User: The target is the Large polyvalent protein associated domain-containing protein from Bacillota, possibly just one domain of it.

Target sequence: MKSTIVQSNSFEANRFKTISDFKDCMRWHGEVEFEWNGKNYSITHPDKISISEANKQETEKLCSTADEALEYKVGDDRLRDVITQVTVWSRTI

Starting nanobody, numbered sequentially like the target: DVQLQESGGGLVQAGGSLRLSCAASGSTLSDYNTGWWRQAPGKEREFVARISTFGRTELADSVKGRFTISIDSAENTLALQMNRLKPEDTAVYYCFAFRGVEYWGQGTQVTVSS

Reply: All structures and binding outcomes discussed here are computed, not measured.

User: The starting nanobody is the baseline. What does F96Y, in its CDR3, do?

Reply: Predicted affinity falls sharply. F96 lies against the target's W89. Tyrosine keeps that contact and adds a hydrogen bond to the target's N40, so the contacts alone don't explain the loss. The hydroxyl may cost more to bury than its bond repays.

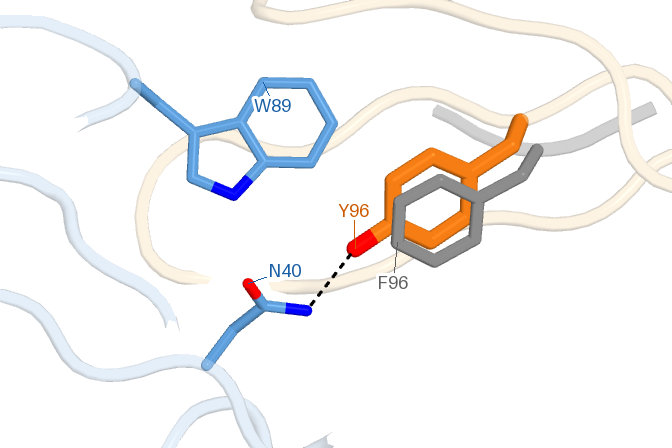
The F96Y edit near target N40 and W89, with the old side chain gray, the new one orange and target residues blue. The close-ups each come from a single predicted structure, whose polar contacts are dashed; the text goes by what most predictions agree on, which may be fewer bonds.

User: What about S52V, in CDR2?

Reply: The nanobody is far less likely to bind, by the model. S52 nestles against the target's F11 and W89 and hydrogen-bonds to the W89 backbone. Valine is bulkier and has no hydroxyl, which may be why the variant finds no reliable placement.

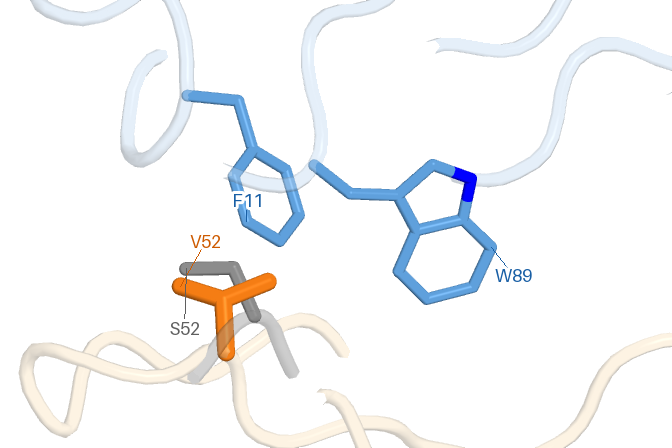
The S52V edit with target F11 and W89.

User: And S52I, at the same position?

Reply: This is also a large predicted loss, with no dependable binding pose. Isoleucine might seem a natural partner for the target's aromatic F11 and W89, but the space probably suits only something small and polar.

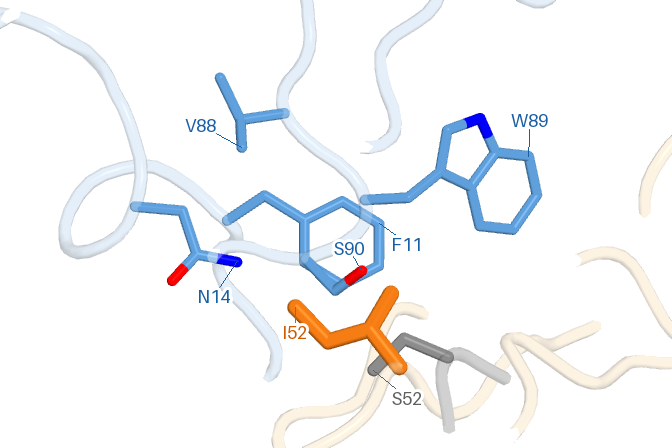
The S52I edit with target F11, N14, V88, W89 and S90.

User: How does E58L, also in CDR2, fare?

Reply: It is predicted to weaken binding greatly. E58 rests against the target's F11, and with leucine the model cannot settle on a complex. That contact doesn't account for so large an effect. Perhaps glutamate's charge helps position the nanobody's nearby R50.

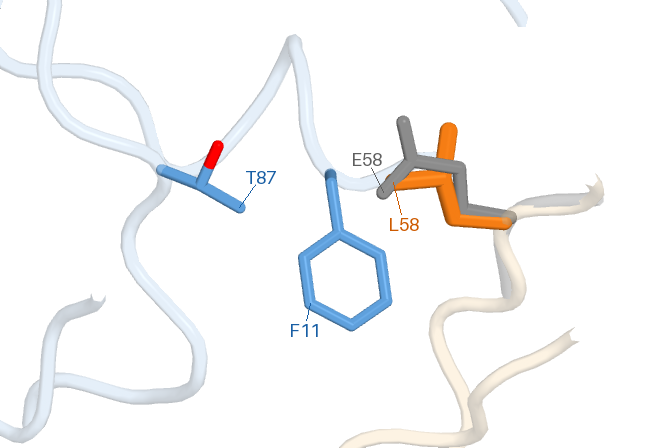
The E58L edit with target F11 and T87, the variant overlaid on the baseline pose.

User: What happens next door, with T57E?

Reply: Predicted affinity is essentially unchanged. T57 hydrogen-bonds to the target's N9 backbone to backbone, which glutamate does equally well, so the side chain seems to matter little. The nanobody's R56 picks up a contact with the target's A13, to no clear benefit. The baseline keeps T57.

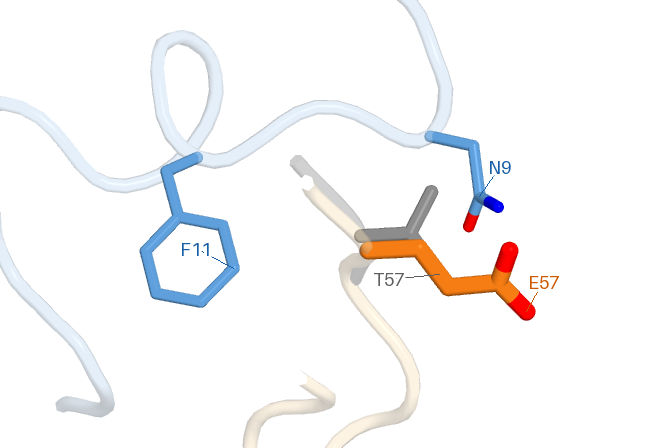
The T57E edit with target N9 and F11.

User: What does G100P do in CDR3?

Reply: The edit is predicted to be very harmful. The G100 backbone hydrogen-bonds to the target's E33. Proline has no backbone NH to donate, and its backbone bonds to the target's S42 instead. The nanobody's N33 gains a bond to target S90, and its R99 now touches target E33, but these apparently cannot offset the lost bond or a stiffer loop.

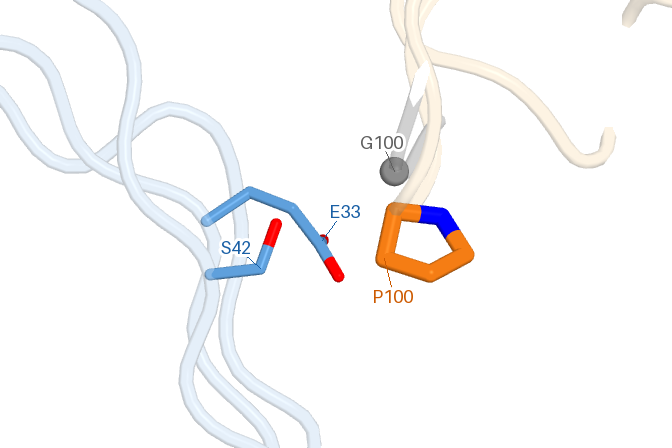
The G100P edit with target E33 and S42.

User: Back in CDR2, how about R50L?

Reply: Predicted affinity drops steeply. R50 lies along the target's F11 and W89 and forms a salt bridge with its E35. Leucine offers a greasy surface without the reach or the charge, and no convincing pose emerges.

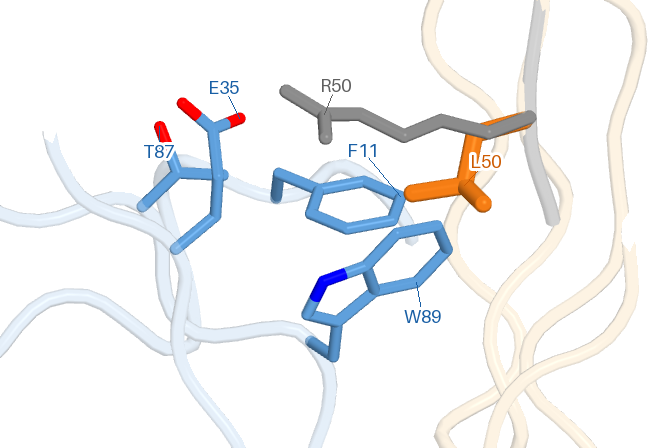
The R50L edit with target F11, E35, T87 and W89, the variant overlaid on the baseline pose.

User: What if position 52 takes an arginine, S52R?

Reply: Binding becomes much less likely, by the model, and the complex is left uncertain. Arginine can donate hydrogen bonds, as serine does to the target's W89 backbone, but it is far longer. Alongside valine and isoleucine, this suggests there is little spare room beside the target's F11 and W89.

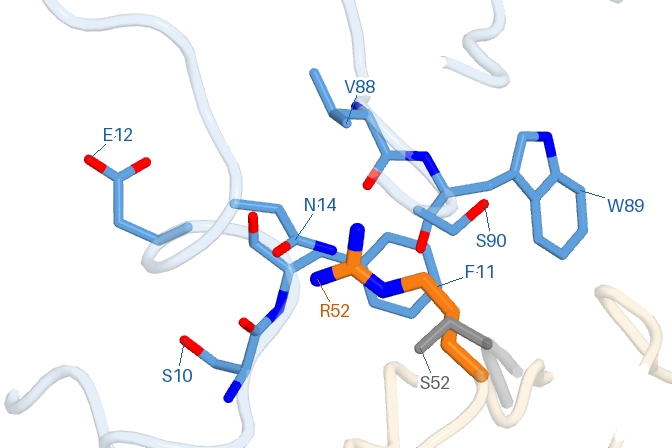
The S52R edit with target residues including F11, N14 and W89, the variant overlaid on the baseline pose.

User: And F54E, further along CDR2?

Reply: Predicted affinity rises. The nanobody's F54 only leans on the target's S90. Glutamate keeps that contact and adds hydrogen bonds to the target's N14 and the backbone of its R91, while the nanobody's R56 gives up its own bond to N14. This polar patch seems to suit a carboxylate better than a hydrophobic ring. F54E joins the baseline.

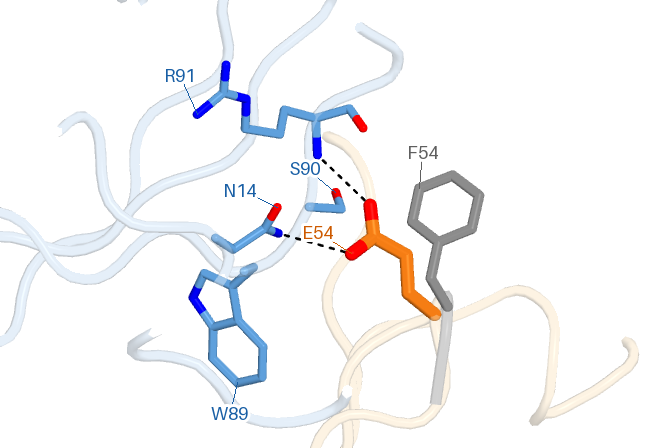
The F54E edit with target N14, W89, S90 and R91.

User: On that new baseline, what does N33L do in CDR1?

Reply: It brings a heavy predicted loss. The nanobody's N33 hydrogen-bonds to the target's E33 and sits against its W89. Leucine is similar in size but cannot bond to a carboxylate, a plausible reason why the model finds no trustworthy arrangement.

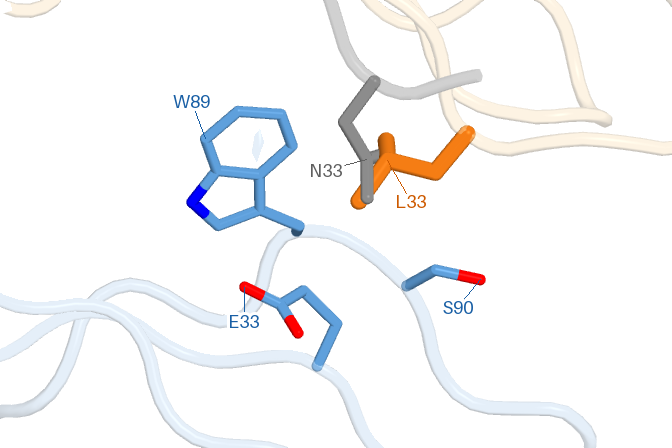
The N33L edit with target E33, W89 and S90.

User: How does N33D compare with the baseline?

Reply: It is predicted to weaken binding severely. Aspartate still touches the target's W89 and gains a hydrogen bond to its S90, but it replaces the bond to target E33 with a probably repulsive pairing of negative charges. Elsewhere, the nanobody's S52 slips off W89, and its R56 trades a bond to the target's S10 backbone for one to N14.

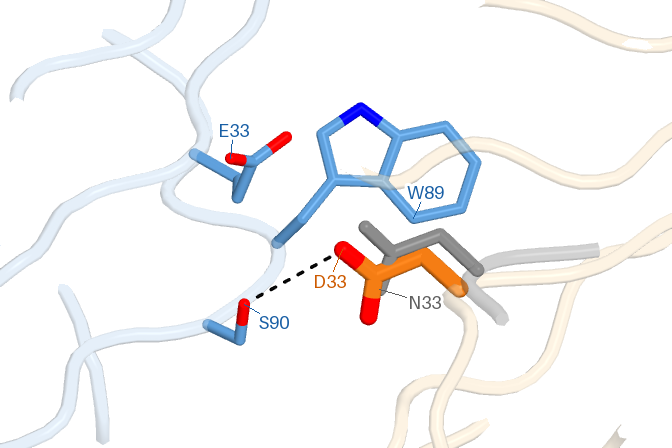
The N33D edit with target E33, W89 and S90.

User: What about R50N, in CDR2?

Reply: Predicted affinity falls a long way, and the pose is unresolved. Asparagine is polar but, like leucine, short and uncharged. Neither can reproduce the salt bridge to the target's E35, so arginine's charge and its reach across F11 and W89 both look important.

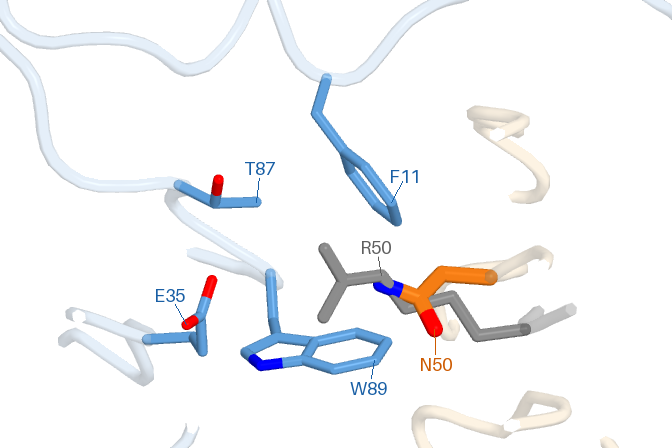
The R50N edit with target F11, E35, T87 and W89, the variant overlaid on the baseline pose.

User: What does F96Y do now that the baseline carries E54?

Reply: It is predicted to be harmful here too, though less drastically. Tyrosine again keeps phenylalanine's contact with the target's W89 and adds a bond to its N40. On both baselines, an extra hydrogen bond fails to make a better design, and F96 stays.

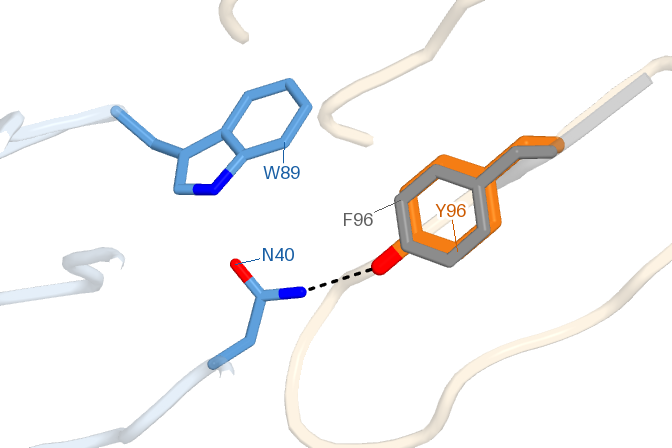
The F96Y edit on the E54 baseline, with target N40 and W89.

User: And N33Y, back in CDR1?

Reply: The model makes this variant far less likely to bind and cannot place it with any certainty. Tyrosine can donate a hydrogen bond, but its hydroxyl sits at the end of a large ring. It may simply not fit where asparagine meets the target's E33 and W89.

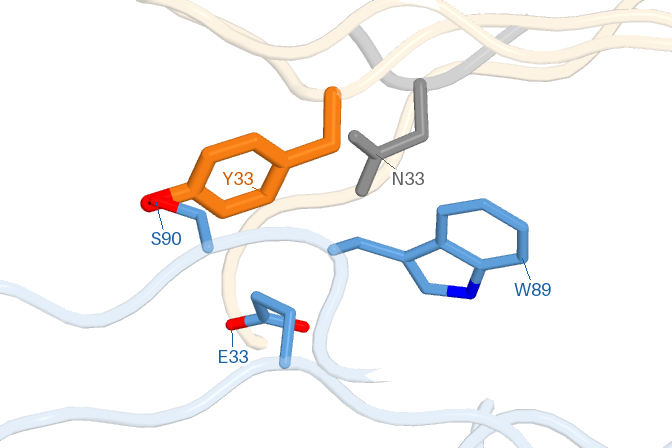
The N33Y edit with target E33, W89 and S90.

User: How does E102Q, in CDR3, turn out?

Reply: It is a predicted gain. Like glutamate, glutamine hydrogen-bonds to the target's N40, touches its A54 and bonds through its backbone to its N55. The nanobody's S52 loses contact with target W89, so the contacts don't explain the improvement. Shedding a negative charge may help on a target face bearing E33 and E35. The baseline now carries F54E and E102Q.

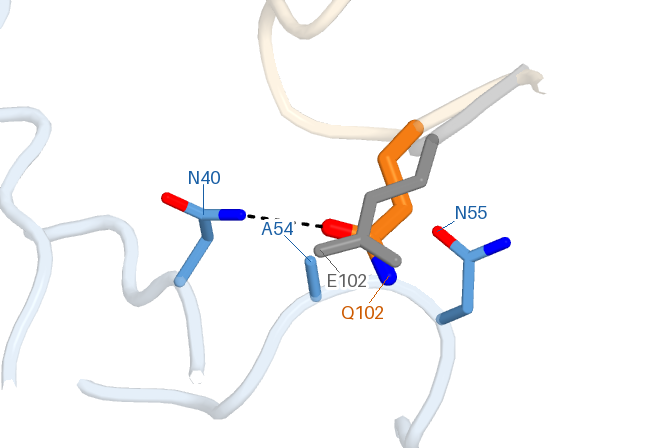
The E102Q edit with target N40, A54 and N55.

User: What follows from Q102S?

Reply: Predicted affinity falls. Serine preserves the backbone bond to the target's N55 but loses glutamine's bond to N40 and its contact with A54. Being neutral is apparently not enough without the length to reach those residues, so Q102 remains.

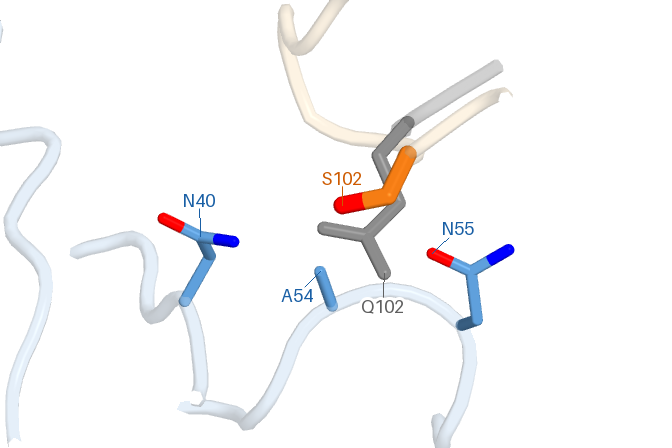
The Q102S edit with target N40, A54 and N55.

User: What if E54F restores the original CDR2 residue?

Reply: The predicted loss is large. Phenylalanine still touches the target's S90, but glutamate's bonds to target N14 and the R91 backbone disappear. The preference for glutamate thus holds with either E102 or Q102 in the nanobody.

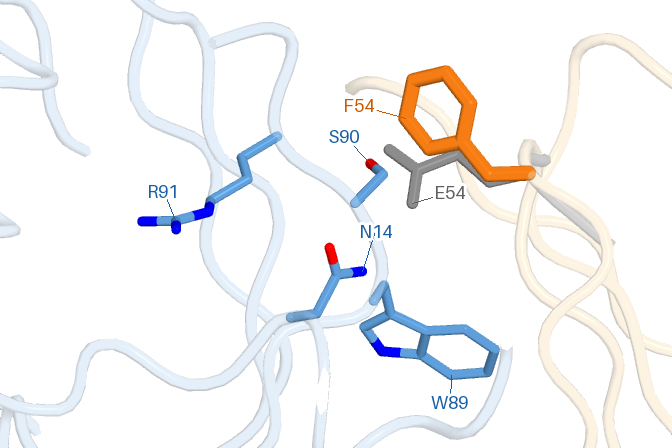
The E54F edit with target N14, W89, S90 and R91.

User: What does N33H do in CDR1?

Reply: It is predicted to strengthen binding. Histidine keeps asparagine's bond to the target's E33 and its contact with W89, while also pressing against E33 and bonding to S90. A compact polar ring seems to supply the donor that leucine and aspartate lack, without tyrosine's bulk.

The nanobody's R50 also gains contact with target T87. Its E54 loses the bonds to target N14 and R91, so those particular bonds may not be the whole reason glutamate helps. N33H enters the baseline.

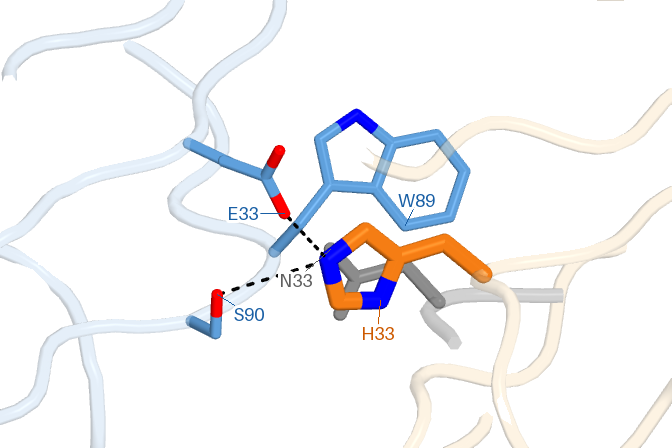
The N33H edit with target E33, W89 and S90.

User: Which design comes out best overall?

Reply: The one combining N33H, F54E and E102Q. Its predicted binding is far stronger than the starting nanobody's, and its interface is modelled with confidence.

Final sequence: DVQLQESGGGLVQAGGSLRLSCAASGSTLSDYHTGWWRQAPGKEREFVARISTEGRTELADSVKGRFTISIDSAENTLALQMNRLKPEDTAVYYCFAFRGVQYWGQGTQVTVSS

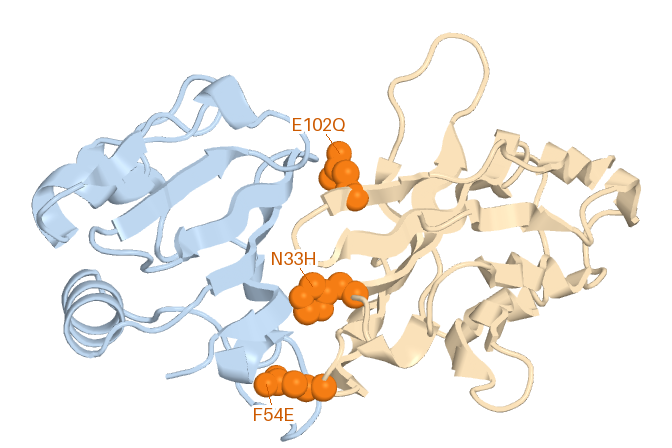
The final complex, with the target pale blue, the nanobody pale orange and side chains that differ from the start shown as orange spheres.

User: So what does this target want from a binder?

Reply: The predictions favor a close fit around the target's W89 and F11, with polar partners for its E33 and E35. The nanobody's H33, W37, R50, F96 and F98 surround W89, while R50, S52, R56 and E58 meet F11. R56 also bonds to the target's S8 and S10 backbone, and R99 forms a salt bridge with target E33. W37, R56, F98 and R99 are never edited, so their importance is inferred from contacts alone.

In the nanobody, the model prefers a compact hydrogen-bond donor at 33, ideally histidine, a long positive side chain at 50 and a small serine at 52. It favors glutamate at 54 and 58, a ring without a hydroxyl at 96, glycine's free backbone NH at 100 and a long, neutral amide at 102. Position 57 accepts either threonine or glutamate.

The predictions argue against extra bulk at 52, a negative charge or an oversized ring at 33, a shorter side chain at 50 or 102, and proline at 100. They also discourage hydrophobic replacements for the polar residues at 33, 50, 52, 54 and 58, even where an aromatic target residue lies right alongside.